# Swapping side chains in a minibinder against NrdR

The target was the transcriptional repressor NrdR.

Target sequence: MECPNCHQNASRVIDSRPSDENRAIRRRRECENCGFRFTTFERIETAPLLVVKNDGTREPFSRKKILHGVMAAGQKRPISSEQFEHLVDQVENKVRKQGVSEISSKKIGQYVMDDLADLDDVAYIRFASIYREFKDMSSFMKTMEDMMAKKEKGN

Starting minibinder sequence: NYSRKERRRMKRLFKEFVKQQMKFLDNEEDKRELEEELKFLDEIVENPDVSDDEFMDAIRSIMKELQEKLEAAKKQ

The two are predicted to dock like this:
């Protein structure tokens, strides 16, 4: 690996530790030529994934964008940062398991709404409303009635 | 039959939906009218003399009014 100080390809690993909830390996490195110490993170390489938006444009899949969207929907709700992070992890896993290079934003939104419905029903309604997933009033009424029927059965 | 807890949950979900849709209205009088309808819903949710059918009819009435106001706003 090229040293950032002297640009020689001569470094050795002096420490390795799990980081980012075991999704990366944090490595401390020392250049064998100049002695400069620096840190690297090793992650599993993932294939590029594009999101096809409703207008047909494409953008890279962004975990951060999804996280910000669900946090906005969950504003002032009793939802922890860990719960938001876990939800986005689950959505990303569902997306990656499709094994595709492109996925519609509508499909991603559906995964988000499915998981939000189990987490917090107000955040679910906010998210669905912000992203205009209720096409008419009857679809909202049906969703509400279905949520109430499922809760009643679950008791 | 809906329990008090279920009625409160339905009211909470419905009010949040209406609040989000009201952002697309441009007429302040329409917004005030809908806000007053939502306050009336607060009163009937706790009233044991209001049947489940009457409670749901109140929700449907507010929904119809909201839909009409939103359609009017889109035409402008």
């Amino acid at each position: 690996m090229e040293c950032p100080n002297c640009h020689q390809n001569a470094s050795r690993v002096i420490d390795s530790r799990p980081s980012d909830e075991n999704r990366a390996i944090r490595r401390r490195r020392e250049c064998e030529n100049c002695g400069f110490r620096f840190t690297t993170f090793e992650r599993i390489e993932t294939a590029p994934l594009l999101v096809v938006k409703n207008d047909g444009t494409r953008e890279p899949f962004s975990r951060k964008k999804i996280l910000h969207g669900v946090m906005a929907a969950g504003q002032k709700r009793p939802i922890s940062s860990e719960q938001f992070e876990h939800l986005v992890d689950q959505v990303e896993n569902k997306v990656r398991k499709q094994g595709v290079s492109e996925i519609s934003s509508k499909k991603i939104g559906q995964y988000v709404m499915d998981d939000l419905a189990d987490l917090d029903d107000v955040a679910y309604i906010r998210f669905a409303s912000i992203y205009r997933e209720f096409k008419d009033m009857s679809s909202f009424m049906k969703t509400m009635e279905d949520m109430m029927a499922k809760k009643e059965k679950g008791n | 039959n809906y329990s008090r807890k279920e009625r409160r949950r339905m009211k909470r979900l419905f009010k949040e939906f209406v609040k989000q849709q009201m952002k697309f209205l441009d007429n302040e009088e329409d917004k005030r009218e809908l806000e007053e309808e939502l306050k009336f819903l607060d009163e009937i949710v706790e009233n044991p003399d209001v049947s489940d059918d009457e409670f749901m009819d109140a929700i449907r009435s507010i929904m119809k009014e909201l839909q009409e106001k939103l359609e009017a706003a889109k035409k402008q």

All structures here were predicted, and every verdict on binding was computed from them rather than measured.

## Step 1: K5S, L13I and N27D

With K5S, L13I and N27D, the modelled interface improved. On binder helix 1, Leu13 had rested against the target's Asp121, Met144 and Met147. Ile13 kept these partners and added Ile125 and Phe140, suggesting that its branched shape suited this largely nonpolar patch. Nearby, binder Arg9 gained a hydrogen bond to the backbone of target Lys150, and binder Arg12 a salt bridge to target Glu152.

Positions 5 and 27 had no lasting contact before or after, so L13I was the likeliest contributor, though it was not tested alone. This design became the parent, the basis for the next swap.

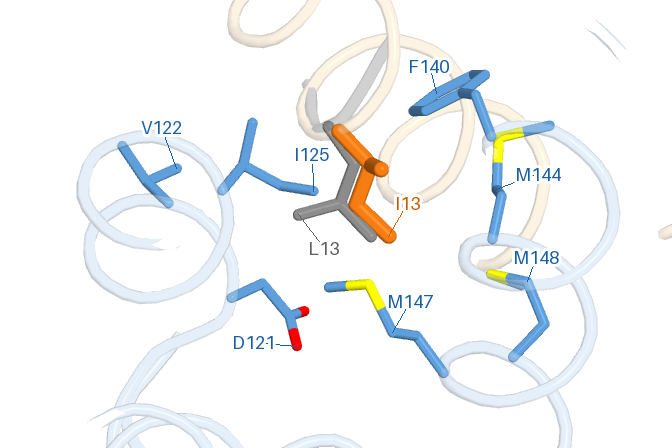
L13I, with the old side chain in gray, the new one in orange and target residues, including Ile125, Phe140 and Met144, in blue. These views use one predicted model apiece and draw its polar contacts as dashes; some don't hold up in repeat predictions, and the text doesn't count them.

## Step 2: M63L

The single swap M63L was predicted to be beneficial and was carried forward. On binder helix 3, leucine met the same target residues as methionine had: Met137, Phe140 and Met141. Binder Ile59 also gained contact with target Met144. Leucine is shorter and less flexible, so it may have filled the same hydrophobic site more snugly.

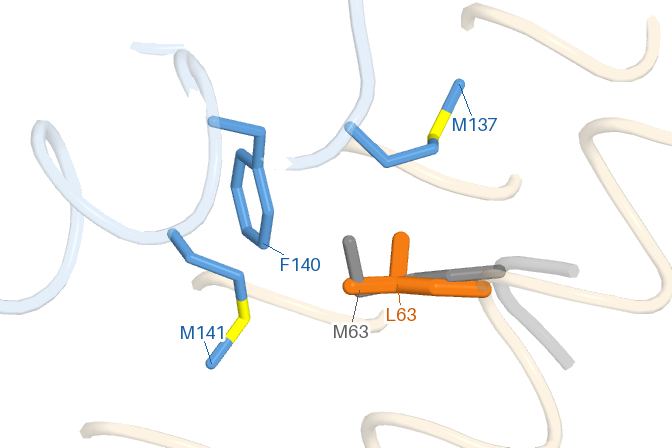
M63L beside target Met137, Phe140 and Met141.

## Step 3: F14V and E37R

The pair F14V and E37R was favored by the calculation, and both joined the parent. On helix 1, Phe14 had lain against target Phe140, whereas the smaller valine reached Met144 as well. Position 37, on helix 2, stayed out of the interface.

Binder Leu66 settled against target Met137, while binder Arg12 lost target Asp121 and Val122, and binder Ile59 lost Met144. Removing the ring may have let the helices reseat, but the effects of the two swaps could not be separated.

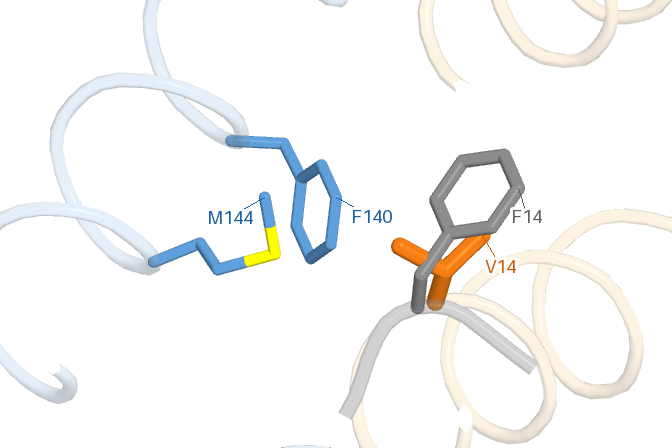
F14V beside target Phe140 and Met144.

## Step 4: R9A and L63Y

Combining R9A with L63Y was computed to be strongly unfavorable, and the parent stood. The variant could not be placed reliably on the target. In the parent, Arg9 formed a salt bridge with target Asp121 and hydrogen bonds to the backbone of Met147 and Lys150, none of which an alanine side chain can supply. Tyrosine may also have been too bulky and polar for the site that binder Leu63 filled.

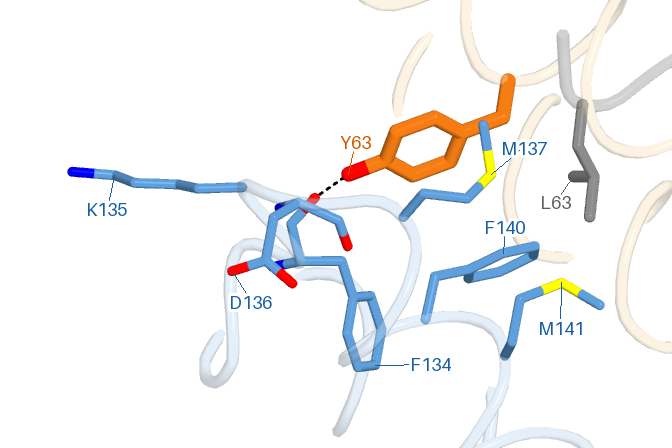
L63Y with target residues including Met137, Phe140 and Met141.

## Step 5: Q20I and L63M

After Q20I and L63M, the modelled interface deteriorated, so neither was kept. On helix 1, Ile20 retained glutamine's contacts with target Arg126 and Ser129 and added Ile125, while Met63 had the same partners as leucine. Binder Arg9 lost its hydrogen bond to target Lys150, and binder Arg12 switched its salt bridge from Glu152 to Asp121. Undoing step 2 plausibly cost something, which left the effect of Q20I uncertain.

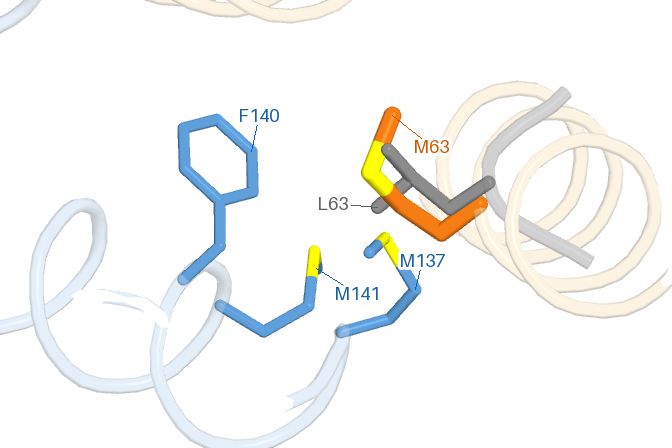
L63M beside target Met137, Phe140 and Met141.

## Step 6: M56R

M56R was predicted to be deleterious and was dropped. Met56, on binder helix 3, had only grazed the target's Met141 and Met144, and arginine held no consistent contact. A charged group was probably a poor neighbor for these methionines, even at the edge of the patch.

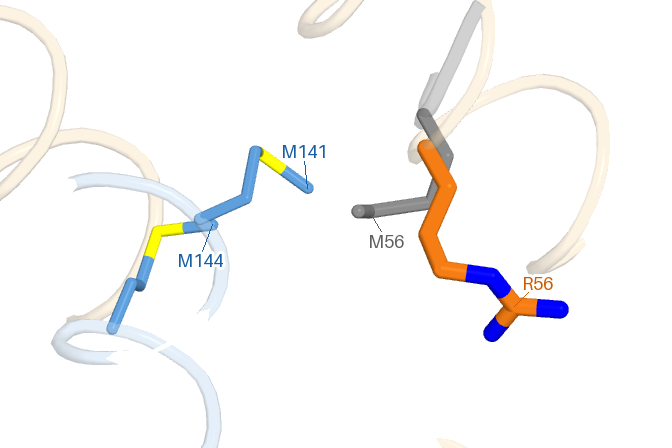
M56R near target Met141 and Met144.

## Step 7: M10I, I13E and M56Q

The variant carrying M10I, I13E and M56Q was expected to be a much weaker binder and was discarded. No trustworthy bound arrangement emerged. The parent's Met10 had covered target Met144 and Met148, and its Ile13 had sat among nonpolar side chains beside target Asp121. Burying glutamate there, near another negative charge, seemed the most likely problem, although the other swaps could have contributed.

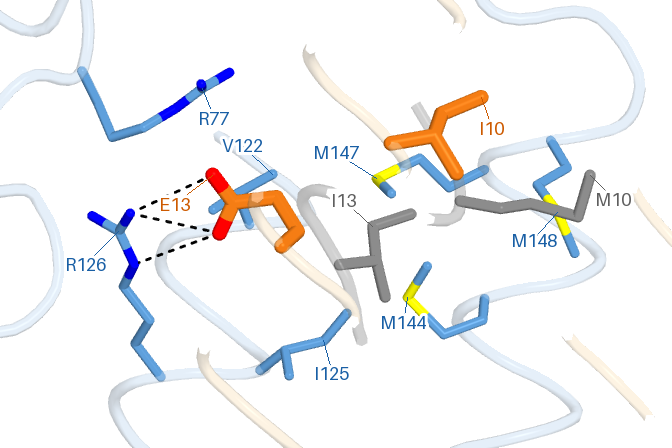
I13E and M10I with target residues including Ile125, Met144, Met147 and Met148.

## Step 8: I44V

I44V was predicted to be neutral, and the parent kept isoleucine. Neither side chain at this helix 2 position engaged the target, so trimming a methyl group apparently mattered little.

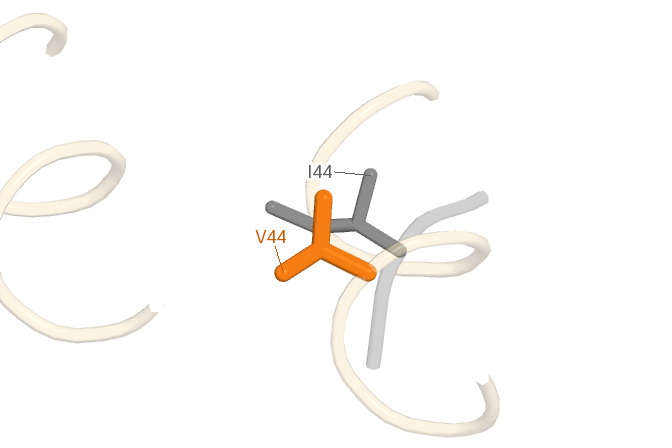
I44V, with no target residue near enough to draw.

## Step 9: Q21N

The swap Q21N was disfavored by the calculation and set aside. Gln21, on binder helix 1, had brushed target Ser129. Asparagine carries the same amide on a shorter chain and lost that touch. Reach may have mattered, though so faint a contact was a thin explanation.

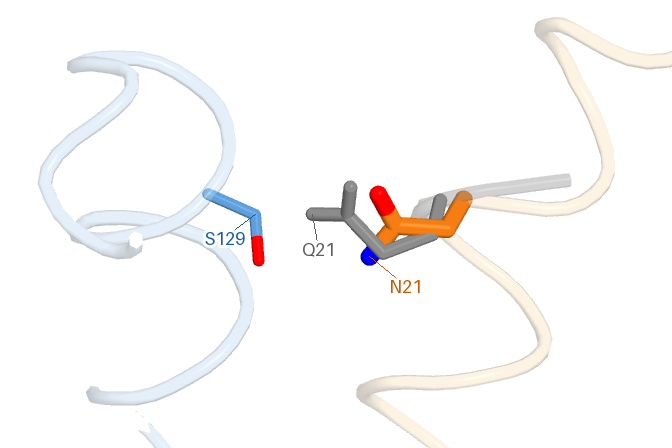
Q21N near target Ser129.

## Step 10: K11R

With K11R, the modelled interface was essentially unchanged, and the swap was not adopted. Although position 11 lay on helix 1 among interface residues, neither lysine nor arginine made a persistent target contact, and the positive charge was preserved.

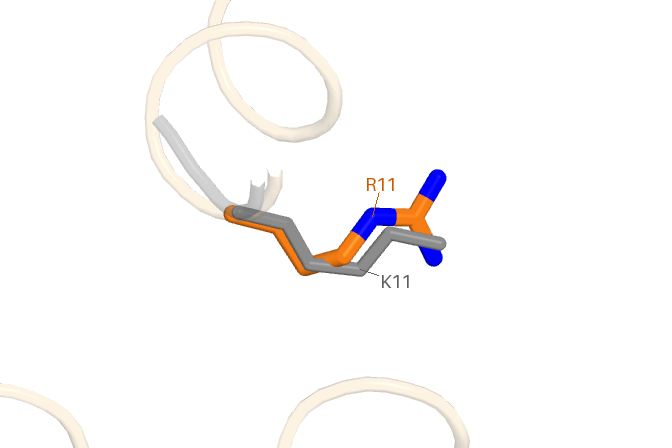
K11R, with no target residue within drawing distance.

## Step 11: I13V, Q20M and I59M

Together, I13V, Q20M and I59M were computed to be highly unfavorable, leaving the parent in place. Binder Val13 kept isoleucine's nonpolar partners but no longer reached target Asp121. Binder Met20 held target Arg126 but lost Ser129, and position 59 went from skimming target Met141 to leaning on Met144.

Binder Arg9 also lost its backbone hydrogen bonds and ended up near the like-charged target Lys151. That disruption may have outweighed the salt bridge that binder Arg12 regained with Asp121, but it could not be traced to one swap.

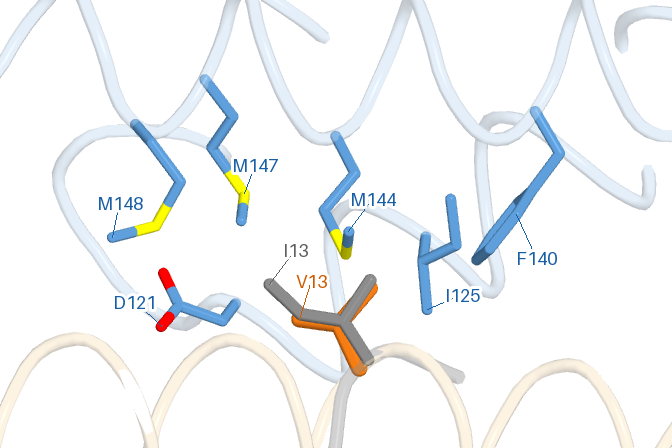
I13V with target residues including Asp121, Ile125, Phe140 and Met144.

## Step 12: Q21I

Q21I gave what was expected to be a weaker binder, so glutamine stayed. Like asparagine, isoleucine lost the light contact with target Ser129. Since a polar and a nonpolar replacement both fell short, glutamine's length, or its greater tendency to form a helix, may have been what counted.

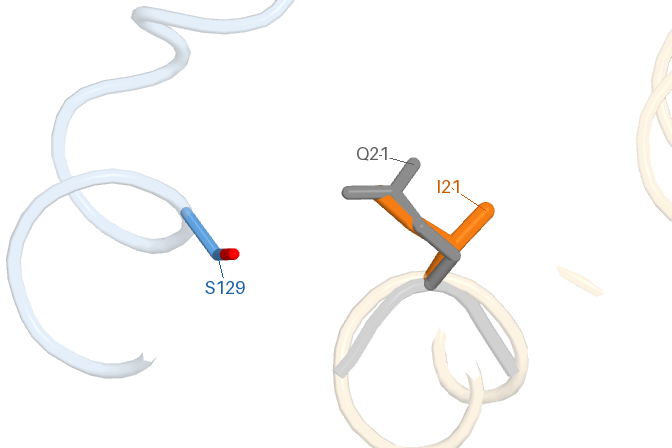
Q21I near target Ser129.

## Step 13: R9K, F17L and I59R

R9K, F17L and I59R were jointly predicted to be severely deleterious, and none was retained. The binder's position became uncertain, so only the parent's contacts offered clues. Lysine kept the charge of Arg9 but lacked its broad hydrogen-bonding group. Leucine removed the helix 1 ring that had nestled against target Phe134, Met137 and Phe140, and arginine put a charge where Ile59 had bordered target Met141. Any of these could have hurt.

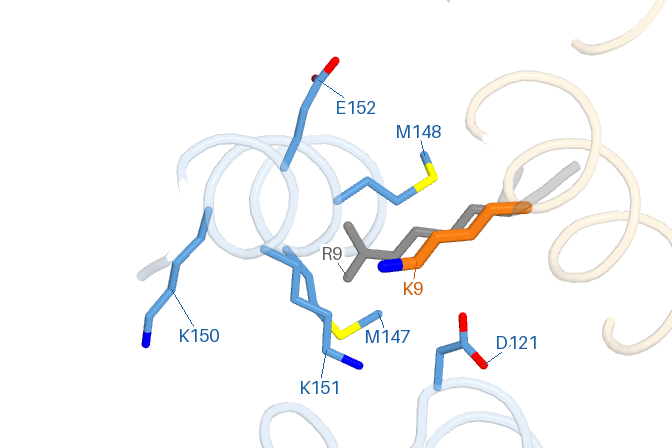
R9K with target residues including Asp121, Met147, Lys150 and Glu152.

## Step 14: E16D and L66I

E16D with L66I was heavily disfavored by the calculation and went no further. The prediction gave no dependable complex. In the parent, Glu16 on helix 1 stretched along target Val122 and Ile125 and formed a salt bridge with Arg126, perhaps too far for aspartate to span. Isoleucine could also have disturbed the fit of position 66, on helix 3, against target Met137. Both swaps preserved chemical character while changing shape.

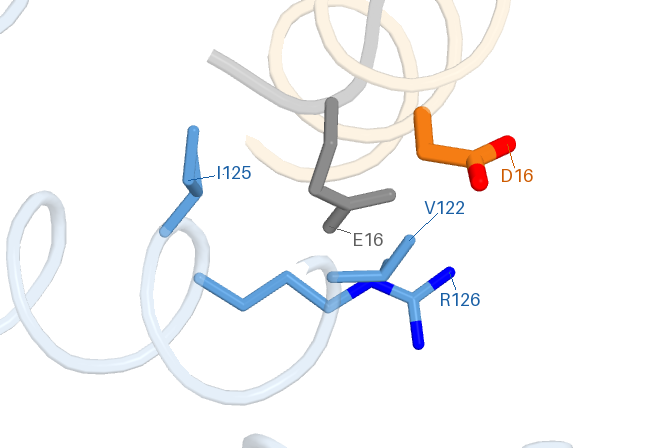
E16D beside target Val122, Ile125 and Arg126.

## Step 15: R12N, I13M and M56R

Under R12N, I13M and M56R, the modelled interface deteriorated, and the parent was kept. Binder Asn12 shed arginine's like-charge pairing with target Arg77, but also its salt bridge to Glu152. Binder Met13 lost target Phe140, Arg56 only just reached target Glu145, and Arg9 gave up its backbone hydrogen bonds. New packing of binder Ile59 against target Met141 and Met144 apparently did not compensate. M56R had been unfavorable alone, so the share of the other swaps remained unclear.

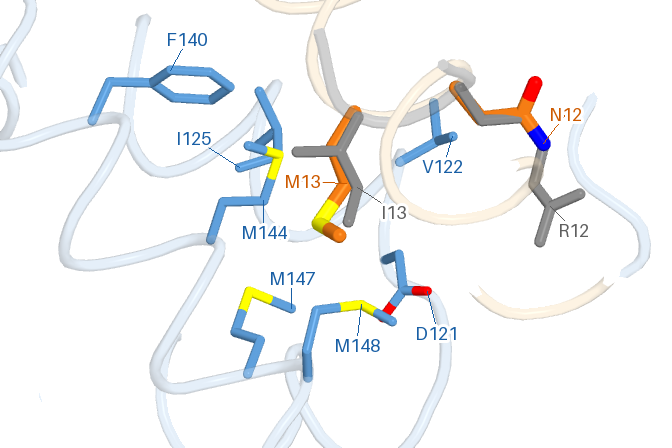
I13M and R12N with target residues including Asp121, Val122, Phe140 and Met144.

## Step 16: N47D

N47D was computed to be neither favorable nor unfavorable and was not carried forward. This binder loop position had no stable contact with the target in either form, which probably explained why the added negative charge made little difference.

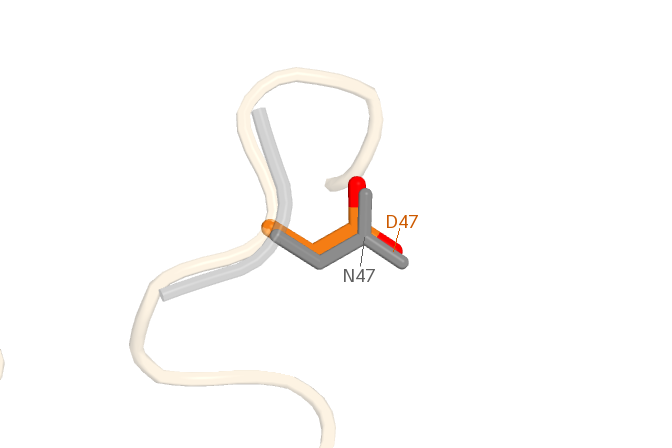
N47D, with no target residue close enough to show.

## Step 17: E6Y and M56W

Introducing E6Y and M56W made the modelled interface deteriorate sharply, and both were rejected. On helix 1, Tyr6 lay against target Met148 as glutamate had. Binder Trp56 pressed more fully on target Met141 and Met144, while binder Met10 lost Met144. The large ring may have displaced existing packing, but the contacts did not clearly account for so large a decline.

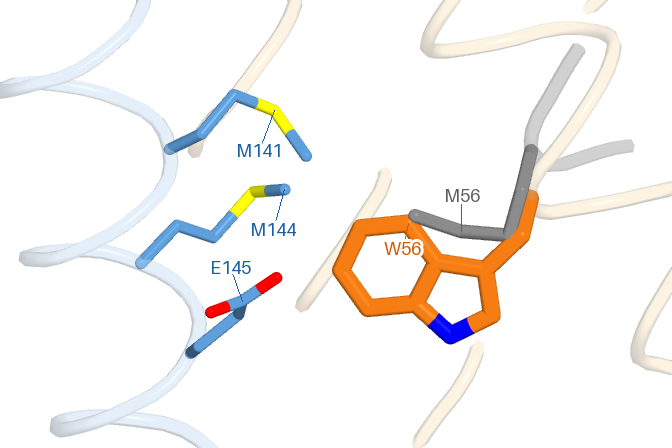
M56W beside target Met141, Met144 and Glu145.

## Step 18: R9Y, L63I and Q67W

The design with R9Y, L63I and Q67W was expected to be a far weaker binder and did not replace the parent. Binder Tyr9 offered target Asp121 a hydrogen bond in place of a salt bridge and made none of arginine's bonds to the backbone. On helix 3, Ile63 lost target Met141, and Trp67 left glutamine's partner, target Met137, for Phe134, Lys135 and Asp136. Binder Arg12 also lost its salt bridge to Glu152. The cost may thus have been spread over both helices.

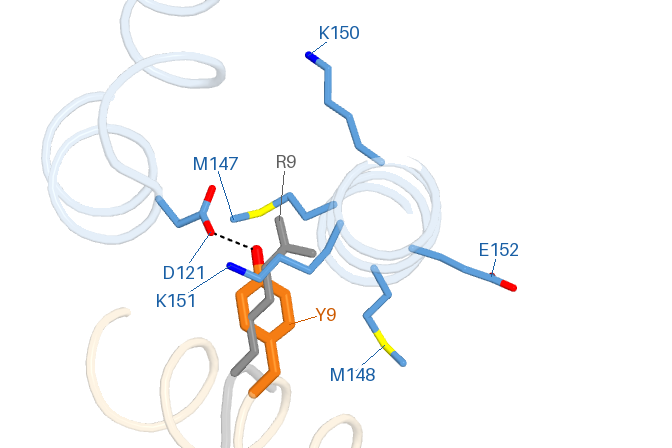
R9Y with target residues including Asp121, Met147, Met148 and Lys151.

## Step 19: I13Y, F17S and Q21S

I13Y, F17S and Q21S were together predicted to be strongly deleterious, and the parent remained. No convincing binding geometry was found. Tyrosine may have crowded the site of binder Ile13, while serine could hardly have covered the nonpolar surface under binder Phe17. Shortening Gln21 might also have cost its touch on target Ser129.

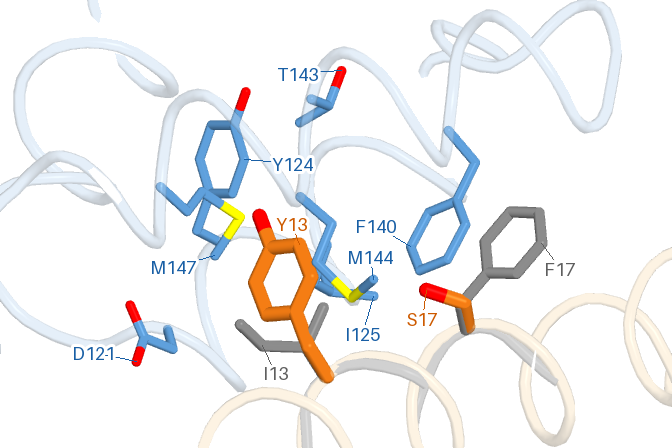
I13Y and F17S laid onto the parent's pose, with target residues including Tyr124, Ile125, Phe140 and Met144.

## The resulting design

The best design was the parent established in step 3, carrying K5S, L13I, F14V, N27D, E37R and M63L. Its interface was confidently predicted, and it was expected to be a much stronger binder than the starting design.

Final sequence: NYSRSERRRMKRIVKEFVKQQMKFLDDEEDKRELEERLKFLDEIVENPDVSDDEFMDAIRSILKELQEKLEAAKKQ

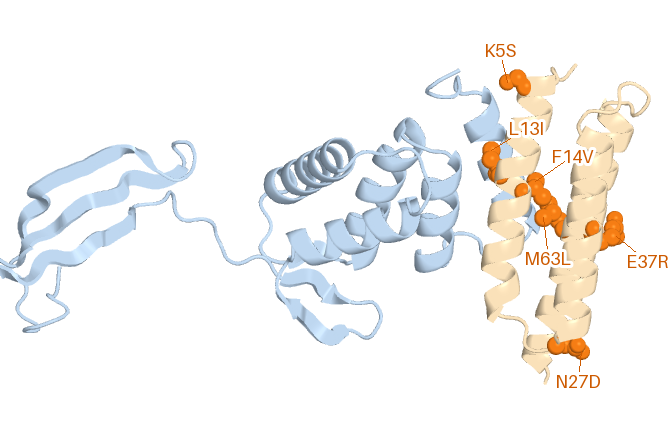
The whole final complex, with the target in pale blue, the binder in pale orange and side chains that differ from the start as orange spheres.

## What NrdR wanted from a binder

The predictions favored closely fitted nonpolar side chains on binder helices 1 and 3, covering target Phe140 and the surrounding methionines. Binder Met10, Ile13, Val14, Phe17, Leu63 and Leu66 filled this role. Among the retained swaps, only the preference for leucine over methionine at position 63 was isolated.

Around that patch, the favored design used long polar side chains. Binder Arg9 linked target Asp121 with the backbone of Met147 and Lys150, binder Glu16 paired with target Arg126, and binder Arg12 paired with target Glu152. The binder's Gln20 and Gln21 lay by target Ser129, and single swaps supported keeping Gln21.

The calculations disfavored arginine at position 56. They also disfavored combinations that put charges or bulkier rings on the hydrophobic patch, or that replaced binder Arg9, Glu16 or Phe17, although individual blame was uncertain. Modest swaps outside the interface, at positions 11, 44 and 47, were predicted to be neutral.